# Editing a nanobody against a phage tail assembly protein

Our target was a phage tail assembly protein from Pseudomonadota, possibly a single domain of it: MGSSVHPLVKAIKAHGEEVNEVTLRRPTPKEVKQIGRMPYLLDDDNKPTPNMGVISDYLVLCLGIPESSVDQLELLDLNKLTWAVIGFFLNAESTASTS

Our starting nanobody, numbered sequentially rather than by an antibody scheme: QVQLQESGGGLVQAGGSLRLSCAASGTTFGIYSMGWYRQAPGKEREFVATIYSTGIIYYADSVKGRFTISRDNAKNTVYLQMNSLKPEDTAVYYCAVAILGRHITQYWGQGTQVTVSS

The two are predicted to dock like this:
Amino acid sequence: MGSSVHPLVKAIKAHGEEVNEVTLRRPTPKEVKQIGRMPYLLDDDNKPTPNMGVISDYLVLCLGIPESSVDQLELLDLNKLTWAVIGFFLNAESTASTS
Amino acid sequence: QVQLQESGGGLVQAGGSLRLSCAASGTTFGIYSMGWYRQAPGKEREFVATIYSTGIIYYADSVKGRFTISRDNAKNTVYLQMNSLKPEDTAVYYCAVAILGRHITQYWGQGTQVTVSS
């Protein structure tokens, strides 16, 4: 499966439409190069941490929603989607994930 | 820079159809959405339809079931098929594209007039 469905704990609005779930697809290598930065950084213990300066760009791209809709995400949803995006880079099982 | 060229506007009778086109040229690398907005005299510009690179499509409620957006990725062209036109659809229609790079940037066309006579 090339994408996964994520039910939202709280609906968001995209172009005036109420959205209760989002579909997360993998970014292509070309799209990653467009953004120019990985969605994670490594901390002092070489553990990945979210690159919050760029996560919104990945979510806009991978969910197909405007930036204003990303800003509406509940923190629980934002966190789950953030780690799902990072998982595309760091976890082979994320390519087959279901939400 | 991205240049947007709209075409297909004109005068049509109520109930008729028009097909709008918008071709993007120039630096088209990174286009992640293409869409249409419209502005009637004395009103604010309003959303009509957009299609994202994911294939996800959004329509304004006022046009659902009557308008269909599509894109040709090879030509960097977005289309708006407008059926069952009403006088209320009279407006200047603007093509809009969003490019994701270091910053999100939205580009606009010059607009094309659509006039629906009763």
């Amino acid at each position: 499966m090339g994408s996964s469905v994520h039910p939202l704990v709280k609906a968001i609005k995209a172009h005036g439409e109420e959205v209760n779930e989002v579909t997360l697809r993998r970014p292509t290598p070309k799209e990653v190069k467009q953004i120019g930065r990985m969605p994670y950084l490594l901390d002092d213990d070489n553990k990945p941490t979210p690159n919050m300066g760029v996560i919104s760009d990945y979510l806009v791209l991978c969910l197909g929603i405007p930036e204003s809709s990303v800003d509406q995400l509940e923190l629980l949803d934002l966190n789950k989607l953030t780690w799902a995006v990072i998982g595309f880079f760091l976890n082979a099982e994320s390519t087959a994930s279901t939400s | 820079q991205v240049q947007l060229q709209e075409s297909g506007g004109g005068l049509v009778q109520a109930g008729g159809s028009l097909r709008l086109s918008c071709a993007a040229s120039g630096t088209t690398f990174g286009i992640y959405s293409m869409g249409w907005y419209r502005q009637a005299p004395g009103k604010e510009r309003e959303f009509v339809a957009t299609i994202y690179s994911t294939g996800i499509i959004y329509y304004a409620d006022s046009v659902k079931g009557r308008f269909t957006i599509s894109r040709d990725n090879a030509k960097n062209t977005v289309y708006l098929q407008m059926n069952s036109l009403k006088p209320e659809d009279t407006a200047v229609y603007y093509c809009a594209v969003a490019i994701l790079g270091r910053h999100i940037t939205q580009y606009w066309g010059q607009g094309t007039q659509v006039t629906v006579s009763s």

Nothing here was measured in a lab: the structures were computed, and each effect was judged from the predicted interface.

## 1. G30I/Y52K

Let's begin with G30I/Y52K, which gave a lower predicted affinity than the starting design. The binder's G30, in CDR1, had only grazed the target's Q34. Its Y52, in CDR2, had been much busier, hydrogen bonding to the target's H15 and resting against H15, G64 and I65.

After the edits, the nanobody could not be placed with confidence, so there were no new contacts to trust. A flexible, charged lysine may have been a poor substitute for a flat ring, though the added bulk at position 30 could also have mattered.

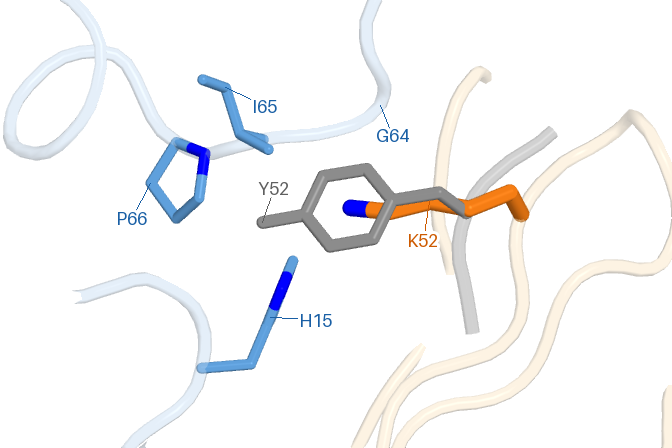
Y52K beside the target's H15, G64, I65 and P66, with the old side chain in gray, the new one in orange and target residues in blue. The close-ups each come from a single predicted structure, whose polar contacts are dashed; the text follows the consensus of the predictions, so the two can differ.

## 2. Y58H

With Y58H alone, predicted affinity was again lower than at the start. This CDR2 tyrosine had lain against the target's A14, H15 and E17 and made a hydrogen bond to the backbone of G64. Histidine left the binding position uncertain. It is aromatic too, but shorter and more polar, and perhaps it could not cover the same surface or reach that backbone.

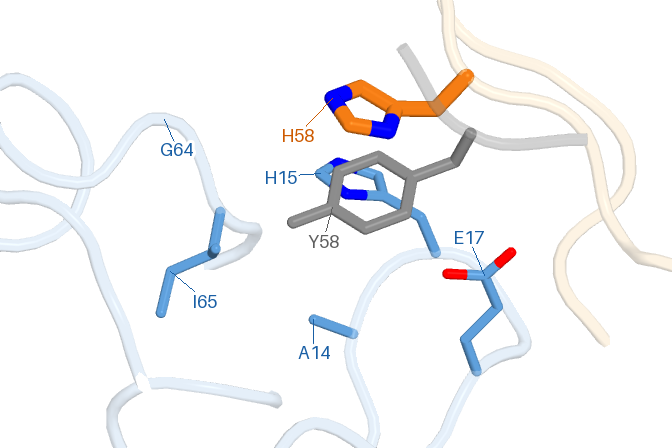
Y58H near the target's A14, H15, E17, G64 and I65.

## 3. F29Y/T54Y/R102F

Next came F29Y/T54Y/R102F, also lower in predicted affinity than the starting design. The binder's F29 had leaned on the target's K30 and Q34, its T54 had touched R25, and its R102, in CDR3, had sat near the target's R37.

You might expect relief from separating two positive charges, but the variant had no reliable docking position. Any benefit could have been hidden by the other edits, such as a large ring replacing a small threonine. The starting design stayed in place.

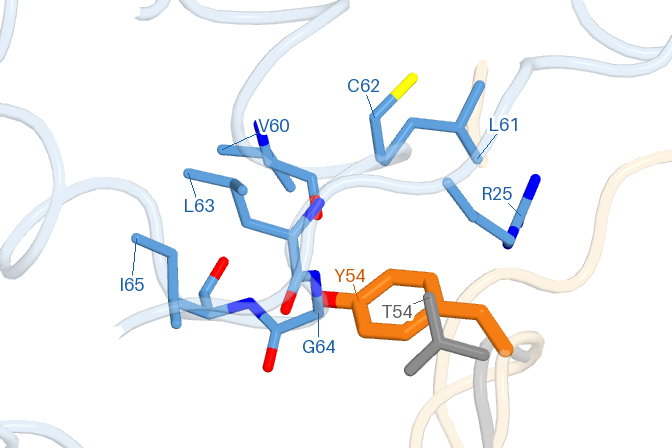
T54Y, with the variant laid onto the earlier pose, near the target's R25 and residues V60 to I65.

## 4. F29D/G30S/L100I

Predicted affinity was much higher with F29D/G30S/L100I than with the starting sequence. In CDR1, D29 gave up the phenylalanine's contacts and found no lasting partner, while S30 made a hydrogen bond to the target's Q34, which glycine had merely brushed. In CDR3, L100 had bonded to Q34 through its backbone and nestled against I35, D57 and L61. I100 simply rested against Q34.

The whole nanobody also shifted. Its Y32 gained contact with the target's L61, including a hydrogen bond to that residue's backbone, and its framework residue F47 reached G16. Meanwhile, the binder's T50 lost the target's H15, Y52 lost I65, and S53 lost its bond to R25.

Serine's small hydroxyl is a natural partner for a glutamine amide, and the new seating may have fitted better overall, but no edit can take the credit alone. All three were carried forward in the best design so far.

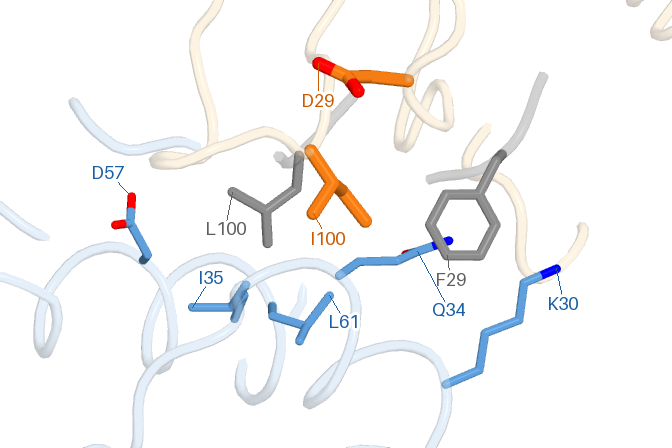
L100I and F29D with the target's K30, Q34, I35, D57 and L61.

## 5. Y52F

Y52F took predicted affinity far below that of the step 4 design. The binder's Y52 had still been hydrogen bonded to the target's H15 and in contact with H15 and G64. With phenylalanine, the prediction no longer settled on a convincing complex.

This was a clean comparison, because only a hydroxyl was removed. It suggests that the ring alone was insufficient, and that this site wanted the polar tip as well.

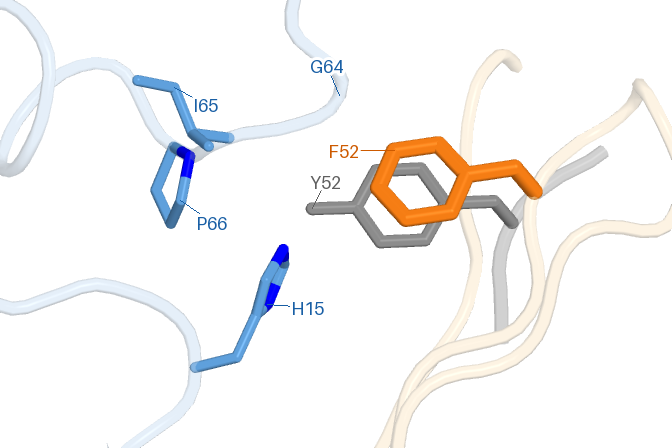
Y52F beside the target's H15, G64, I65 and P66.

## 6. Y58L/I100L

For Y58L/I100L, predicted affinity was much lower than for the best design so far. The binder's Y58 had been lying against the target's H15, and I100 against Q34, and the variant could not be positioned reliably. Leucine lacks the flat face that tyrosine can offer a histidine. But this step also reversed an edit from step 4, so either change could have been responsible.

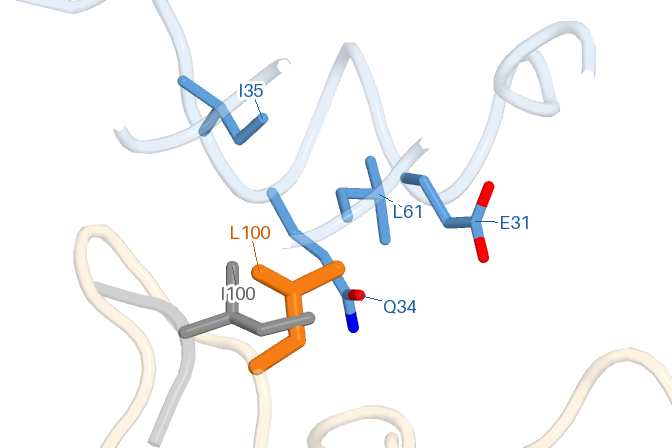
I100L among the target's E31, Q34, I35 and L61.

## 7. T54V/H103A/I104Y

T54V/H103A/I104Y left predicted affinity far lower than in the step 4 design. Consider what those CDR3 residues had been doing. H103 had pressed against the target's D57 and hydrogen bonded to both D57 and the backbone of G53. I104 had bonded to D57 through its own backbone, while fitting against D57, V60 and L61. Neither A103 nor Y104 kept a consistent contact, although V54 in CDR2 picked up the target's R25.

The nanobody moved, and CDR1 found new contacts with the target's K30 and Q34. However, the binder's S30 traded its earlier bond to Q34 for one through its backbone, Y32 lost its bond to L61, and F47 left G16. Alanine cannot reproduce histidine's side-chain bonds, and tyrosine may have been too large for the isoleucine's place, so a loosened CDR3 is a plausible explanation.

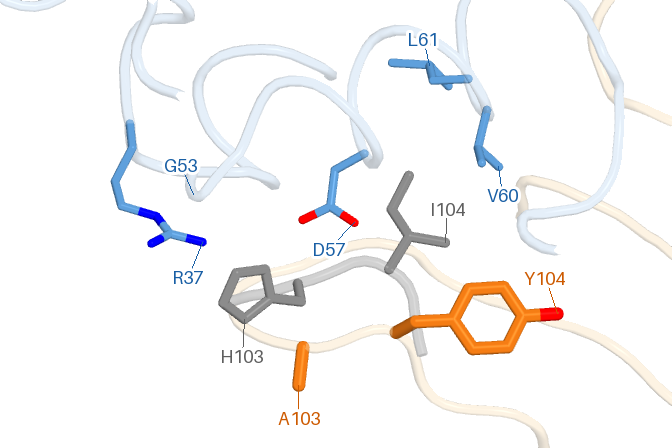
I104Y and H103A with the target's R37, G53, D57, V60 and L61.

## 8. S30R/I100R

The pair S30R/I100R came out much lower in predicted affinity than the best design so far. Both original residues had met the target's Q34, serine through a hydrogen bond and isoleucine through close contact. With the arginines, no dependable arrangement emerged. The target carries K30, K33 and R37 along this stretch, so long, positive side chains may have met both crowding and repulsion.

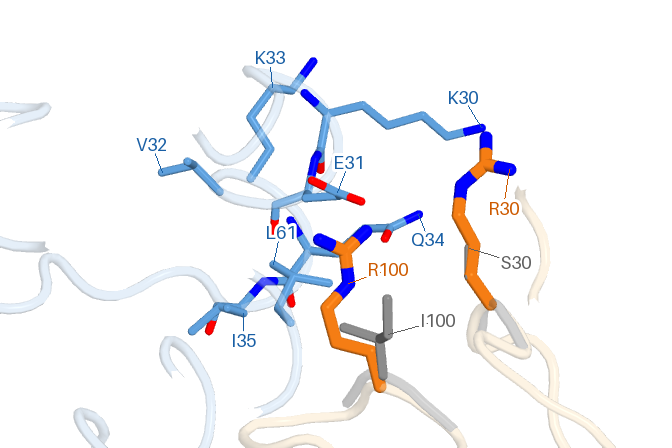
I100R and S30R, with the variant laid onto the earlier pose, beside target residues K30 to I35 and L61.

## 9. Y52W/Y58F

What about Y52W/Y58F? Predicted affinity was far lower than for the step 4 design. Both tyrosines had touched the target's H15, with Y52 also supplying a hydrogen bond and contacting G64. The replacements were still aromatic, yet the complex became uncertain. Tryptophan is bulkier and holds its hydrogen bond donor elsewhere, which fits a need for tyrosine's particular geometry at 52. The effect of F58 could not be separated out.

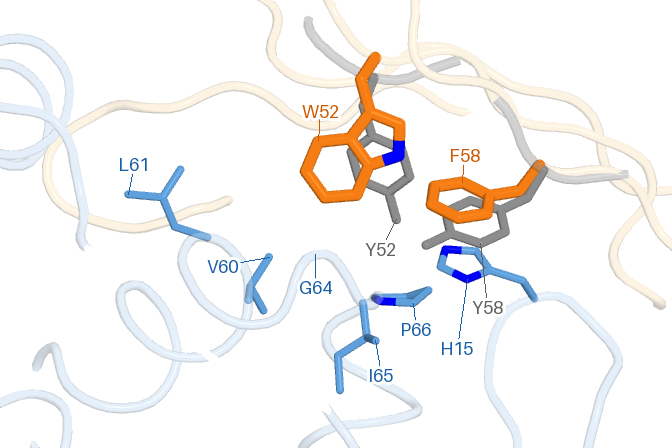
Y52W and Y58F, with the variant laid onto the earlier pose, near the target's H15, V60, L61 and G64 to P66.

## 10. Y58V/G101D

A much lower predicted affinity followed Y58V/G101D, again relative to step 4. The binder's Y58 had covered the target's H15, while G101 in CDR3 had just skimmed Q34 and I35. The variant had no trustworthy placement. Valine may have been too short to reach H15, or aspartate may have restricted a loop that relied on glycine's flexibility.

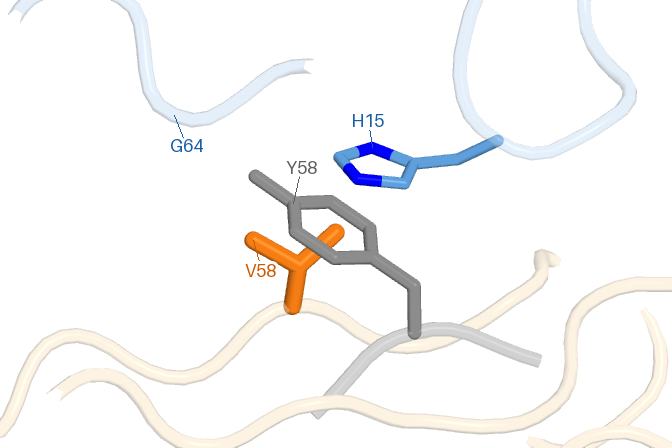
Y58V near the target's H15 and G64.

## 11. Y52F/Y58L/R102K

Against the same design, Y52F/Y58L/R102K was far lower in predicted affinity. It altered both tyrosines at the target's H15, along with R102, whose backbone had bonded to the target's R37. Lysine could in principle keep a backbone bond, but the docking was too uncertain to tell. Since Y52F had been so costly alone, we learned little about its companions.

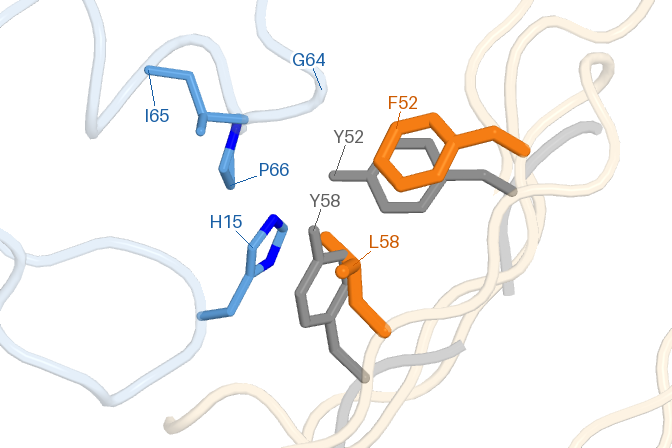
Y52F and Y58L beside the target's H15, G64, I65 and P66.

## 12. I104K

The single edit I104K made predicted affinity much lower than that of the best design so far. Isoleucine had sat against the target's D57, V60 and L61, with a backbone bond to D57. Lysine held none of these contacts, despite the prospect of pairing with an aspartate. The losses spread, too: the binder's S30 and I100 let go of Q34, and Y32 lost its bond to L61.

Together with step 7, this suggests that a compact hydrophobic side chain at 104 helped seat the rest of the interface.

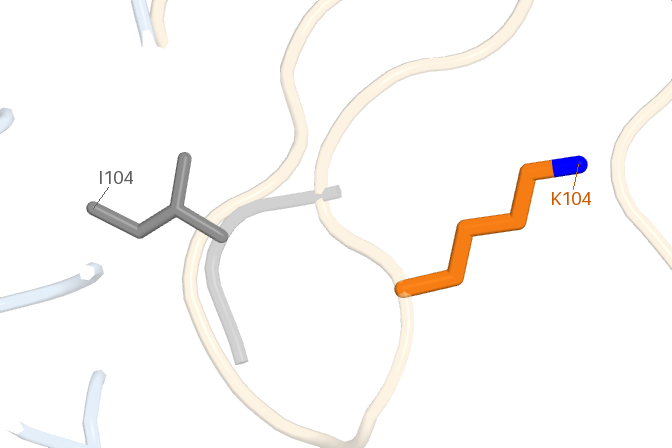
I104K, with the old binder laid onto the new pose and no target residue close enough to be drawn.

## 13. Y52F/Y58N

With Y52F/Y58N, predicted affinity ended up far below the step 4 level. The tyrosines' contacts around the target's H15 gave way to an unresolved binding position. Asparagine offered a polar group at 58, but evidently did not make up for the missing hydroxyl at 52, and it removed a ring besides.

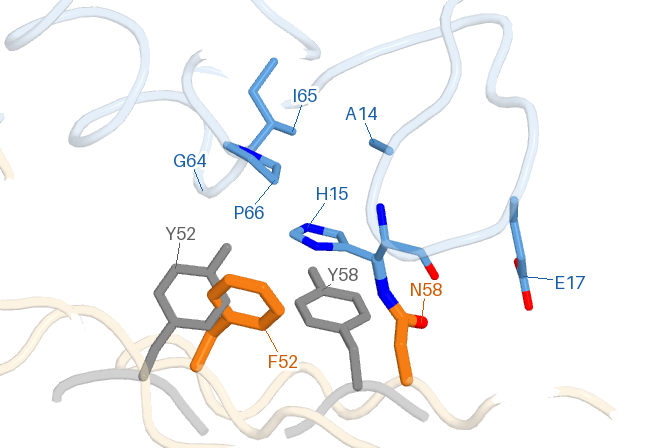
Y52F and Y58N with the target's A14, H15, E17 and G64 to P66.

## 14. Y58L/I100P/G101L

Y58L/I100P/G101L gave a much lower predicted affinity than the best design so far. Y58 had met the target's H15, I100 had met Q34, and G101 had lightly touched Q34 and I35. No credible complex was predicted afterwards. Introducing proline and replacing the neighbouring glycine could have reshaped CDR3, though the loss of the ring at 58 may have been enough. We stayed with the step 4 design.

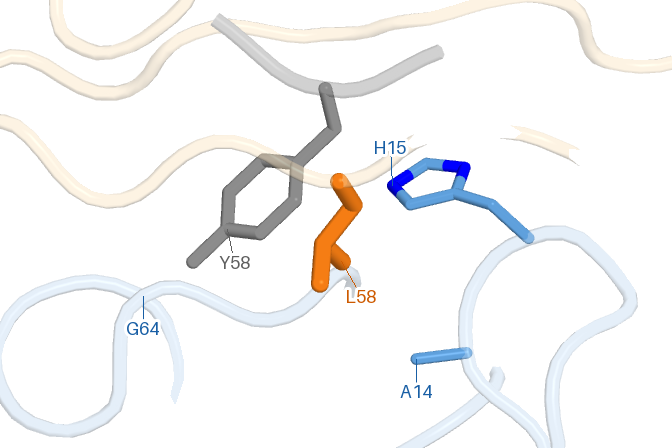
Y58L near the target's A14, H15 and G64.

## 15. Y32F

For Y32F, predicted affinity was higher than for the step 4 design. This CDR1 tyrosine had rested against the target's V60 and L61 and hydrogen bonded to the backbone of L61. Phenylalanine lost the bond but kept both hydrophobic contacts.

Notice that this was the same chemical change as in step 5, with the opposite result. Beside valine and leucine, the hydroxyl's bond may not have repaid the cost of taking it out of water. F32 was carried forward.

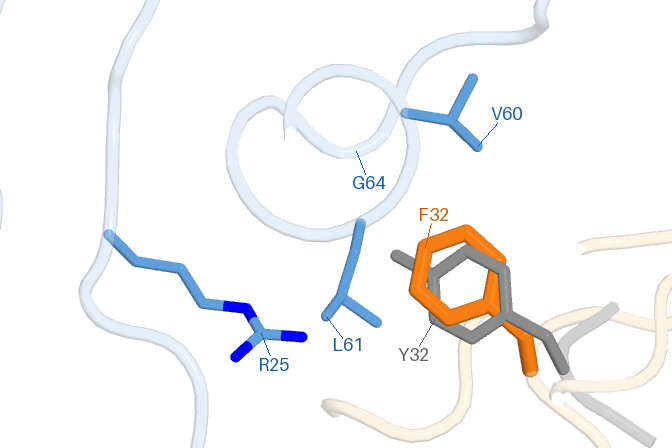
Y32F with the target's R25, V60, L61 and G64.

## 16. F32L/S53N

F32L/S53N was higher in predicted affinity than the step 15 design. L32 kept the contacts with the target's V60 and L61, so a ring was apparently unnecessary there. In CDR2, S53 had hardly reached the target's E31, whereas N53 hydrogen bonded to it. The binder's I100 also gained contact with E31.

Asparagine's longer reach and amide donor suit a glutamate, but the edits came together and neither was isolated. Both were kept.

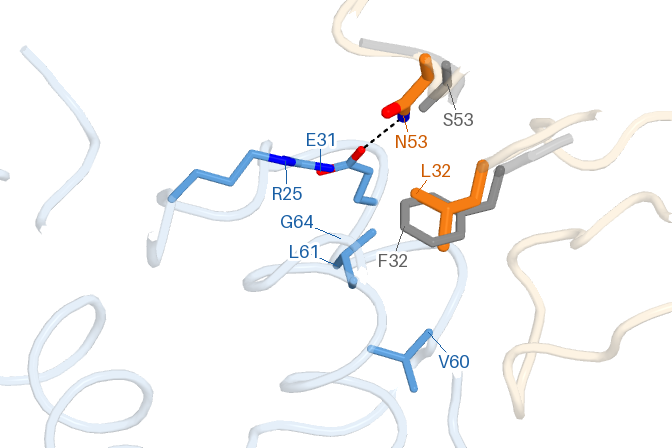
F32L and S53N with the target's R25, E31, V60, L61 and G64.

## What the predictions favored

The best design overall came from step 16 and carried F29D/G30S/Y32L/S53N/L100I. Its interface was confidently modelled, and its predicted affinity was much higher than at the start.

Here is its sequence: QVQLQESGGGLVQAGGSLRLSCAASGTTDSILSMGWYRQAPGKEREFVATIYNTGIIYYADSVKGRFTISRDNAKNTVYLQMNSLKPEDTAVYYCAVAIIGRHITQYWGQGTQVTVSS

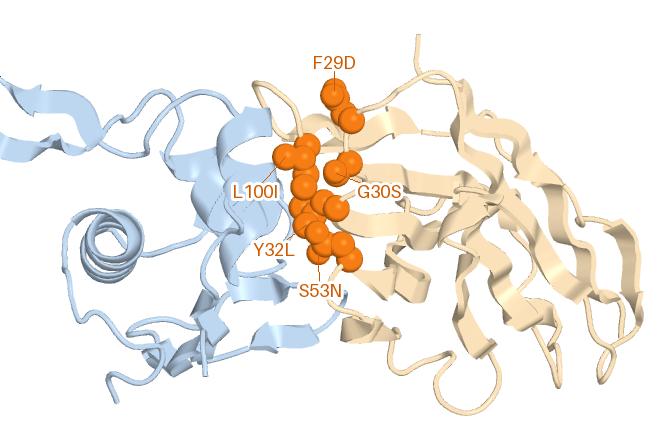
The final complex, with the target in pale blue, the binder in pale orange and side chains that differ from the start as orange spheres.

So what did this target want? Around its H15, the predictions favored the binder's tyrosines at 52 and 58, with F47 alongside. The hydroxyl at 52 appeared especially important. Every variant that replaced Y58 fared worse, though only histidine was tried there alone.

At the target's V60 and L61, they favored hydrophobic side chains: leucine or phenylalanine at binder position 32 and isoleucine at 104. Next door, the binder's H103 and the backbone of I104 bonded to the target's D57. Along the target's E31 and Q34, the favored design used small polar partners, N53 and S30, with I100 against E31 and L61, although those edits were only tested in combinations.

The predictions argued against lysine at 104 and against replacing either CDR2 tyrosine at H15. More tentatively, they disfavored arginines at 30 and 100, the A103 and Y104 pairing, and proline or added bulk at 100 and 101. Like charges remained close together, the binder's R102 by the target's R37 and the binder's D61 by the target's E17, and whether relieving either would raise predicted affinity was left open.